Interviewer: The target is a bacterial ribbon-helix-helix domain-containing protein.

Target sequence: MLTTTRFLPPEAVMCDIYASTDPSLYQSVARSVRIGGVVTSIKVERHFWQILEDIAAEGGLSLPQFLTQLHDEVIERRGEIGNFASLLRVVCATYLNRQLKP

Starting nanobody, numbered sequentially: QVQLQESGGGLVQPGGSLRLSCAASGSIFVLYRMGWYRQVPGKERELVATIVGRDNTDFADSARGRFTISRGNAKNTVYLQMNNLKPEDTAVYYCWSQNLLDEDDETWGQGTQVTVSS

Predicted complex (target, then binder):
């Protein structure tokens, strides 16, 4: 199914398809999450929260446990966290694209 | 920083089986491609098998059908089950990991010797 590409009609019809996307998917949602010993507020779109939950579950972790492990790995590698929300979006994209060539 | 420790190598007769283990520390296994390479002296390391996440696996032609690769559910351990071993499988086997967020970030284990006596 994911490999099936529909040949999209004229641009006006394509814009309607994307414009009809459920607005709640890209609604920004702030959640307070305990990362290690610190409660942190993270704001990403609702769709990304759904994906982050899936990532944690696949790894056998709670969402706070997953976020703590990711946070700790980033600090270990880079010495700082930077824009964590942006990193989380990239992580979601990487997760969805896991069928990358070896 | 990921560290890899292999175990399970040894001497086995043709047609026999071995199970290699690779313990990884400090990684979120869902976000790493992990796997096994092998090296015969004087030759380049060659890919044997890879796994991404829980069950997204791929194999070199020489291993397909005889080897399986798996990952512990909540453990950062990757297993290579090698069946119907042949003298051609004799090599040093290396555990390997690659960060999917930075594909130049690779880590190698120390290697474990597998010898299949003819």
């Amino acid at each position: 199914m994911l490999t099936t590409t529909r040949f999209l009609p004229p641009e006006a019809v394509m814009c309607d398809i994307y414009a009809s996307t459920d607005p709640s998917l890209y609604q920004s949602v702030a959640r307070s999450v305990r990362i290690g010993g610190v409660v942190t507020s993270i704001k990403v779109e609702r769709h990304f929260w759904q994906i982050l939950e899936d990532i944690a579950a696949e790894g056998g972790l709670s969402l706070p446990q997953f976020l703590t492990q990711l946070h700790d790995e980033v600090i270990e590698r880079r010495g700082e966290i930077g824009n964590f929300a942006s990193l989380l979006r990239v992580v979601c994209a990487t997760y969805l694209n896991r069928q990358l060539k070896p | 920083q990921v560290q890899l420790q292999e175990s399970g190598g040894g001497l086995v007769q043709p047609g026999g089986s071995l199970r290699l283990s690779c313990a990884a520390s400090g990684s979120i296994f869902v976000l790493y491609r992990m796997g096994w390479y092998r090296q015969v002296p004087g030759k380049e390391r060659e890919l044997v098998a890879t796994i991404v996440g829980r069950d997204n696996t791929d194999f070199a032609d020489s291993a397909r059908g005889r080897f399986t690769i798996s990952r512990g559910n909540a453990k950062n351990t990757v297993y290579l089950q090698m069946n119907n071993l042949k003298p051609e499988d004799t090599a040093v086997y290396y555990c390997w990991s690659q960060n999917l967020l930075d594909e130049d970030d690779e880590t190698w284990g120390q290697g474990t010797q597998v010898t299949v006596s003819s």

Designer: All structures and outcomes here are computed predictions, and none has been confirmed by experiment.

Interviewer: The first round puts Ile28→Leu, Asp55→Arg and Leu100→Ile into the binder, one in each CDR. What happens?

Designer: Computed binding goes up, and this becomes the working design. Leu28 keeps isoleucine's contacts with target Phe66, Gln69 and Leu70, adding Glu73 and a backbone hydrogen bond to Gln69. Ile100 rests against target Thr94, Tyr95 and Arg98, where leucine only grazed Thr94. Position 55 has no stable partner before or after. Better packing probably helps, but no single mutation can be credited.

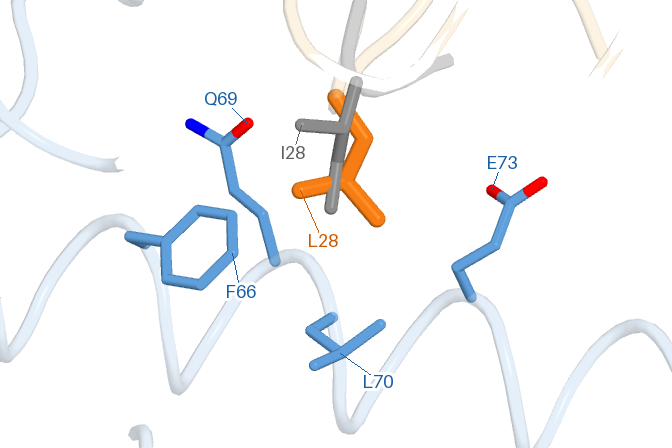
Ile28→Leu beside target Phe66, Gln69, Leu70 and Glu73, with the old side chain gray, the new one orange and target residues blue. Throughout, dashed lines are the polar contacts of just the one model drawn; the text goes by what most predictions agree on, which may be fewer bonds.

Interviewer: What about Gly53→Tyr and Asp58→Leu in CDR2, with Asp105→Glu in CDR3?

Designer: A large predicted loss, with no reliable binding pose. Gly53 lightly touches target Glu58 and Tyr95, Asp58 meets target Pro102, and Asp105 forms a salt bridge with target Arg77. Tyrosine may not fit in glycine's space, though any of the three could be responsible.

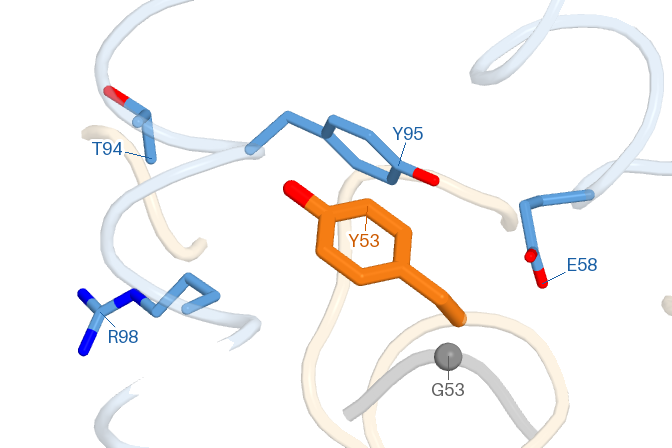
Gly53→Tyr near target Glu58, Thr94, Tyr95 and Arg98.

Interviewer: And Ile100→Val alone?

Designer: Computed binding drops sharply, and the complex cannot be modelled with confidence. Valine is one carbon shorter, so it may fail to span target Thr94, Tyr95 and Arg98 as isoleucine does.

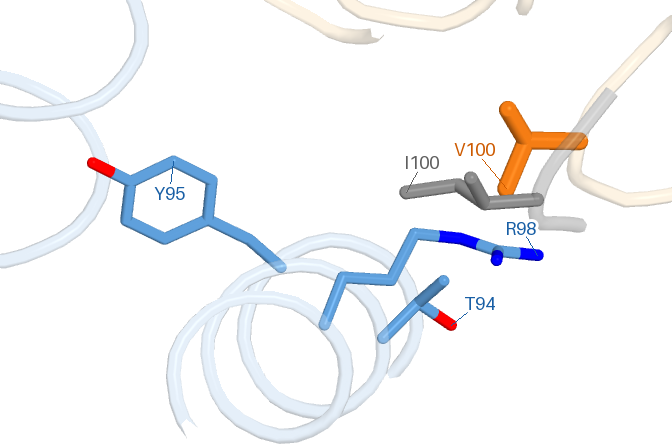
Ile100→Val by target Thr94, Tyr95 and Arg98.

Interviewer: How does Asn99→Trp in CDR3 fare?

Designer: It brings a large predicted gain and joins the working design. Asparagine only brushed target Arg77, whereas tryptophan lies against both Arg77 and Glu73. Its broad ring plausibly suits those long side chains. Binder Ile100 also gains a backbone hydrogen bond to target Arg98.

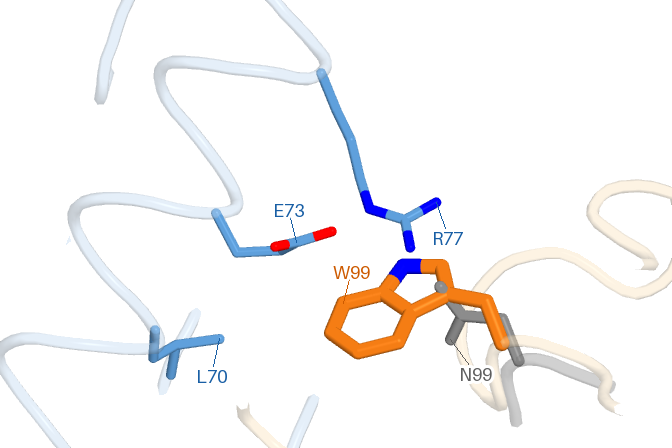
Asn99→Trp near target Leu70, Glu73 and Arg77.

Interviewer: What does Leu101→Arg do in the same loop?

Designer: It is predicted to be strongly deleterious, and no dependable pose emerges. Leucine sits against target Val91 and Thr94, a largely nonpolar helical surface that probably accommodates a charge poorly.

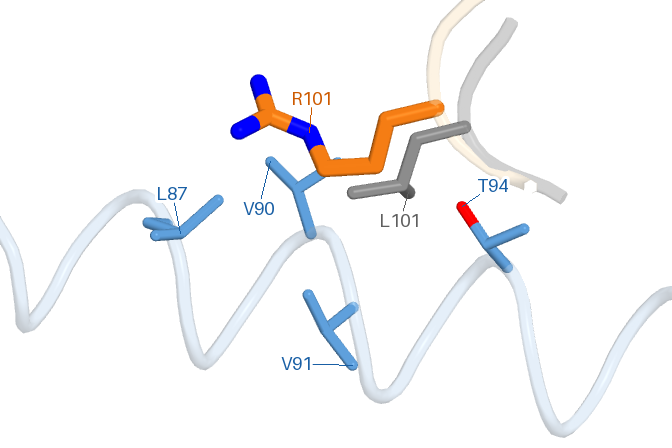
Leu101→Arg beside target Leu87, Val90, Val91 and Thr94.

Interviewer: Take Leu31→Phe in CDR1 together with Gly53→Thr and Ile100→Pro.

Designer: Computed binding falls steeply, leaving the pose uncertain. Phenylalanine might crowd target Phe66 and Val91, which Leu31 touches, and threonine adds bulk near target Glu58 and Tyr95. Proline constrains the backbone where Ile100 hydrogen-bonds to target Arg98. These effects can't be separated.

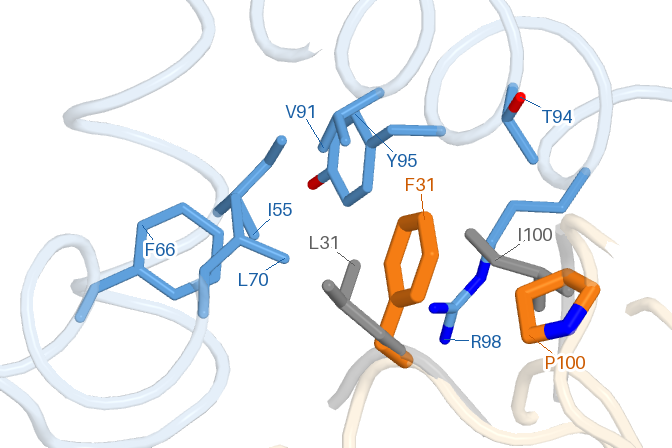
Leu31→Phe and Ile100→Pro with target Ile55, Phe66, Leu70, Val91, Thr94, Tyr95 and Arg98.

Interviewer: What comes of Trp99→Tyr?

Designer: A predicted loss, so tryptophan stays. Tyrosine holds on to target Arg77 but not Glu73, suggesting that one ring covers too little surface. Binder Asn56 also loses its hydrogen bond to the backbone of target Arg98.

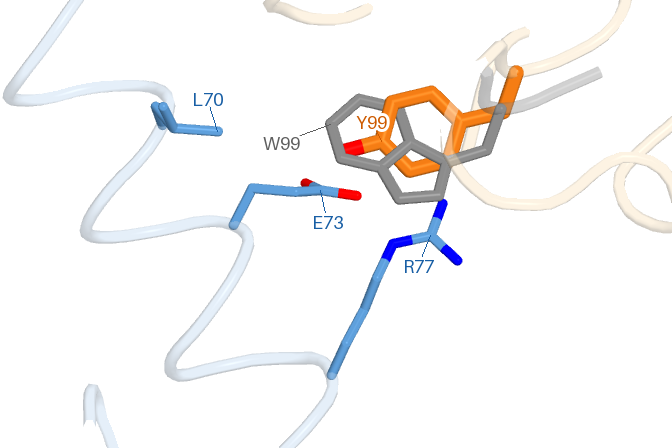
Trp99→Tyr near target Leu70, Glu73 and Arg77.

Interviewer: And Trp99→His?

Designer: Computed binding goes down. Histidine hydrogen-bonds to target Glu73 but gives up tryptophan's packing. The binder shifts, and its Leu31 comes away from target Val91. The new bond apparently doesn't replace the larger ring.

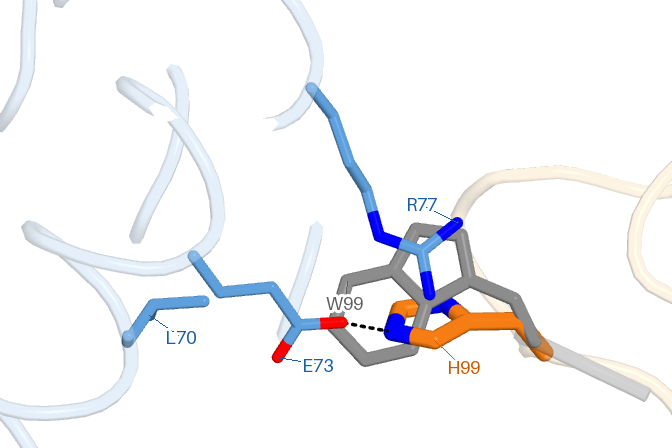
Trp99→His alongside target Leu70, Glu73 and Arg77.

Interviewer: What is the effect of Asp105→Leu?

Designer: It is predicted to be neutral, and the working design keeps aspartate. Leucine trades the salt bridge with target Arg77 for packing against the same residue, so the charge pairing seems dispensable.

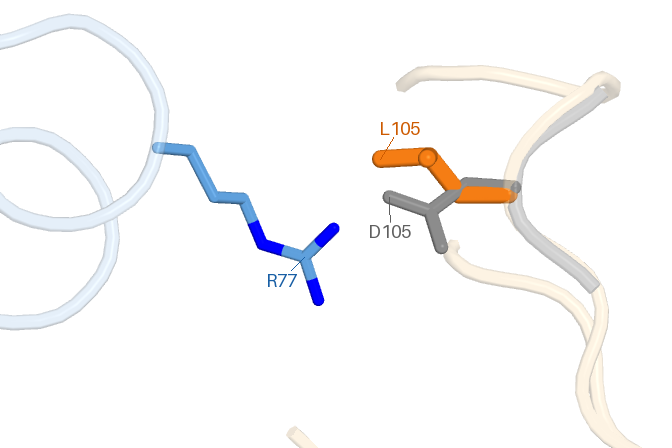
Asp105→Leu next to target Arg77.

Interviewer: How about Arg54→Asn in CDR2?

Designer: That gives a predicted gain and is carried forward. Both residues touch target Glu58 and bond to it through the backbone, so the local contacts don't explain it. The loop may settle better: binder Val52 gains contact with target Tyr95 and a backbone hydrogen bond to target Gln99, although binder Asn56 loses its bond to target Arg98.

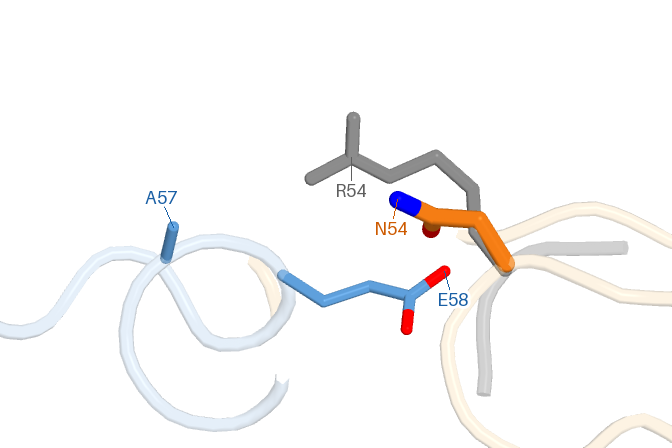
Arg54→Asn beside target Ala57 and Glu58.

Interviewer: What happens with Asp105→Trp?

Designer: Computed binding goes down a long way. Tryptophan replaces the salt bridge with packing against target Arg77 and Arg78, while binder Val52 loses its new contacts. Since leucine was tolerated, bulk is a likelier cause than the missing charge.

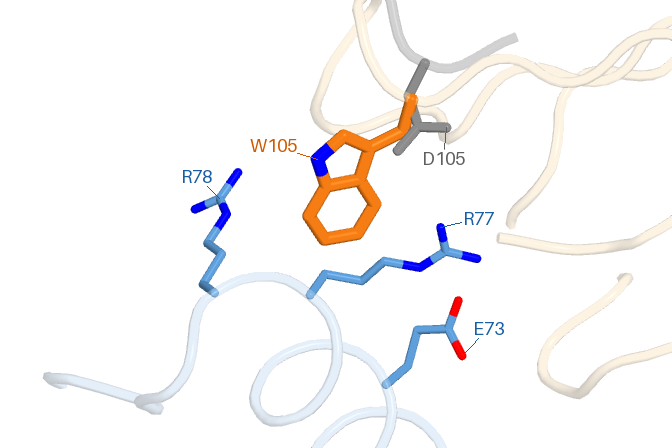
Asp105→Trp near target Glu73, Arg77 and Arg78.

Interviewer: And Trp99→Pro?

Designer: The predicted loss is large. Proline leaves target Glu73 and hardly reaches Arg77. Binder Leu28 also loses Glu73 and its hydrogen bond to target Gln69, so tryptophan may help support the neighboring CDR1.

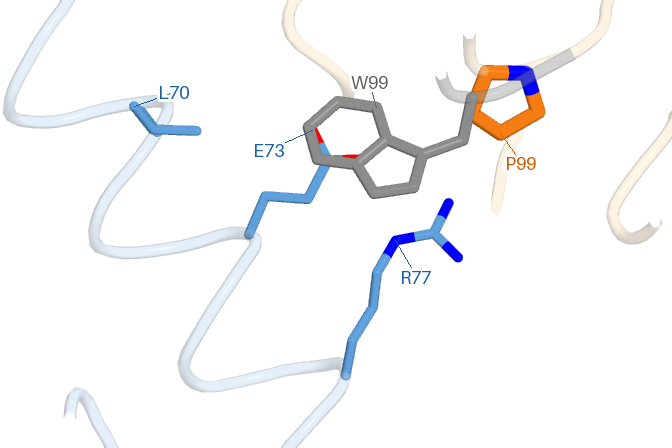
Trp99→Pro by target Leu70, Glu73 and Arg77.

Interviewer: What does Trp99→Glu give?

Designer: It is predicted to be highly deleterious, with no trustworthy pose. Glutamate could in principle pair with target Arg77, but it removes the ring and puts a negative charge near target Glu73, which may repel it.

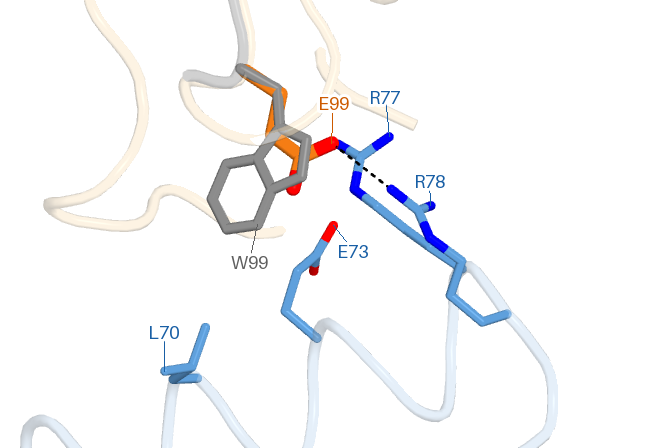
Trp99→Glu with target Leu70, Glu73, Arg77 and Arg78.

Interviewer: How does Leu31→Ile turn out?

Designer: Computed binding drops heavily. Leucine by now nestles against target Phe66, Val91 and Tyr95, while isoleucine only skims Leu70, Glu73 and Val91. Binder Leu28 loses its bond to target Gln69 too. The two side chains are the same size, so branching close to the backbone probably spoils the fit.

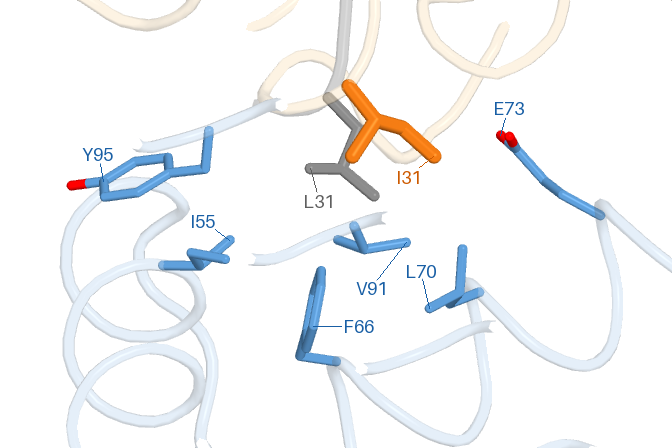
Leu31→Ile among target Ile55, Phe66, Leu70, Glu73, Val91 and Tyr95.

Interviewer: Consider Leu28→Ile, Leu31→Met and Arg33→Lys, all in CDR1.

Designer: Together they make a predicted loss. Ile28 keeps the packing but lacks the backbone bond to target Gln69. Met31 retains target Phe66 and Val91 but misses Tyr95. Lys33, like arginine, leaves a positive charge near target Arg98. The lost contacts may matter, but no one mutation can be blamed.

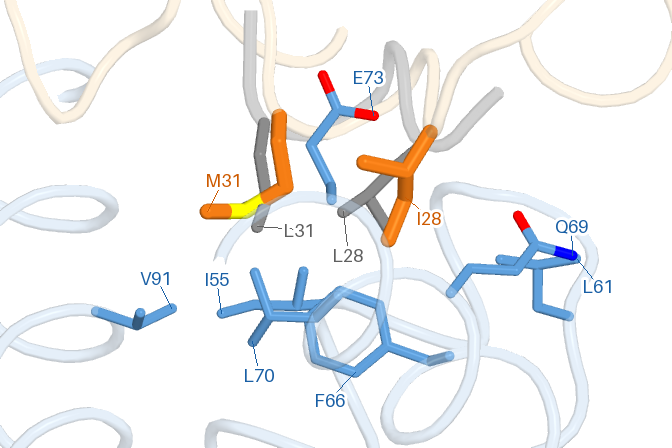
Leu28→Ile and Leu31→Met with target Ile55, Leu61, Phe66, Gln69, Leu70, Glu73 and Val91.

Interviewer: What about Ile100→Gln?

Designer: Computed binding goes down. Glutamine still meets target Thr94 and Arg98 and adds a hydrogen bond to the backbone of Val91, but it loses Tyr95, as does binder Val52. Nonpolar contact with that ring seems worth more than the added bond.

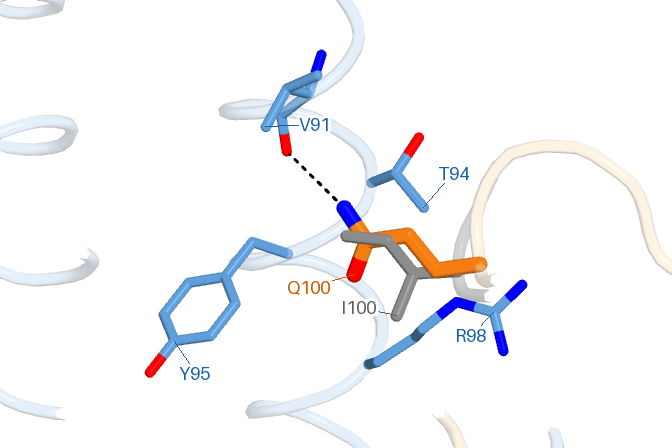
Ile100→Gln beside target Val91, Thr94, Tyr95 and Arg98.

Interviewer: And Asn56→Asp in CDR2?

Designer: It is predicted to be beneficial and enters the working design. Asparagine had no lasting contact at this stage, whereas aspartate, similar in shape but charged, forms a salt bridge with target Lys101 in a loop. That likely outweighs the loss of binder Ile100's backbone bond to target Arg98.

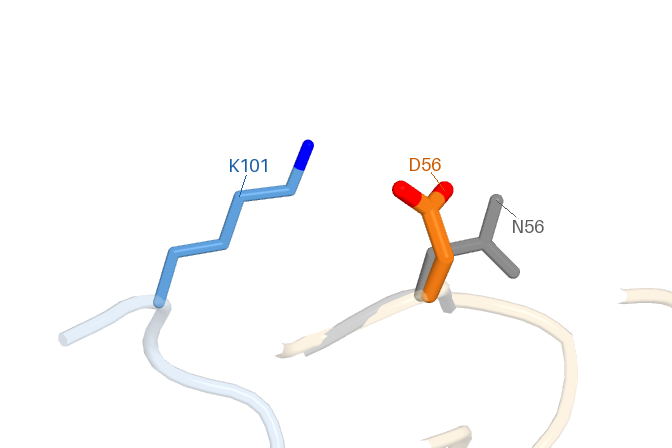
Asn56→Asp next to target Lys101.

Interviewer: What follows from Val52→Thr, Trp99→Asp and Ile100→Leu together?

Designer: A large predicted loss, so they are discarded. The binder shifts, and Thr52 keeps none of valine's contacts with target Tyr95, Arg98 and Gln99. Asp99 swaps tryptophan's packing for a salt bridge with target Arg77. Binder Leu100 touches target Thr94 and the target's own Leu100, abandoning Tyr95 and Arg98. All three could contribute.

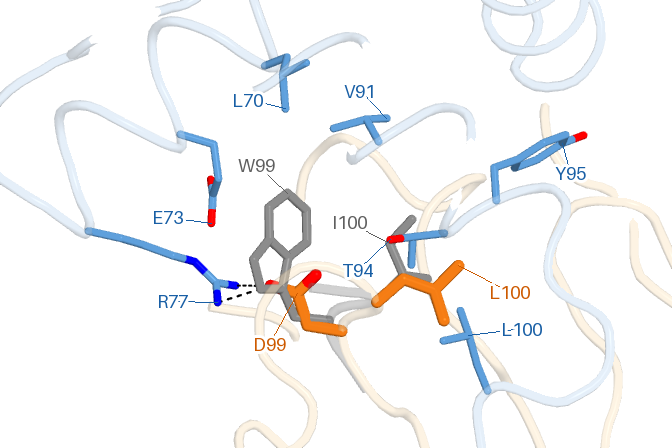
Ile100→Leu and Trp99→Asp with target Leu70, Glu73, Arg77, Val91, Thr94, Tyr95 and Leu100.

Interviewer: Which design is best overall?

Designer: The one carrying Ile28→Leu, Arg54→Asn, Asp55→Arg, Asn56→Asp, Asn99→Trp and Leu100→Ile. It shows a large predicted gain over the start, with a confidently modelled interface.

Its sequence: QVQLQESGGGLVQPGGSLRLSCAASGSLFVLYRMGWYRQVPGKERELVATIVGNRDTDFADSARGRFTISRGNAKNTVYLQMNNLKPEDTAVYYCWSQWILDEDDETWGQGTQVTVSS

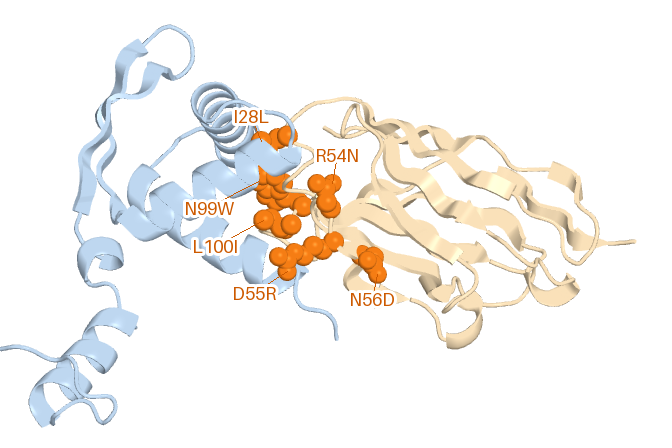
The whole final complex, with the target pale blue, the binder pale orange and side chains that differ from the start as orange spheres.

Interviewer: So what does this target want from a binder?

Designer: The predictions favor closely fitted nonpolar side chains against its helices. In CDR1, that means leucine at 31, against target Phe66, Val91 and Tyr95, and probably leucine at 28, though that position never changes alone. In CDR3, they favor tryptophan at 99 across target Glu73 and Arg77, isoleucine at 100 on target Thr94, Tyr95 and Arg98, and leucine at 101 on target Val91 and Thr94. In CDR2, Val52 adds packing, asparagine is preferred to arginine at 54, and aspartate at 56 pairs with target Lys101. Position 105 accepts aspartate or leucine.

The predictions argue against smaller or acidic residues at 99, valine or glutamine at 100, arginine at 101, isoleucine at 31 and tryptophan at 105. Where packing carries this interface, even a near-identical side chain can be costly, and an added hydrogen bond is not predicted to make up for the lost fit.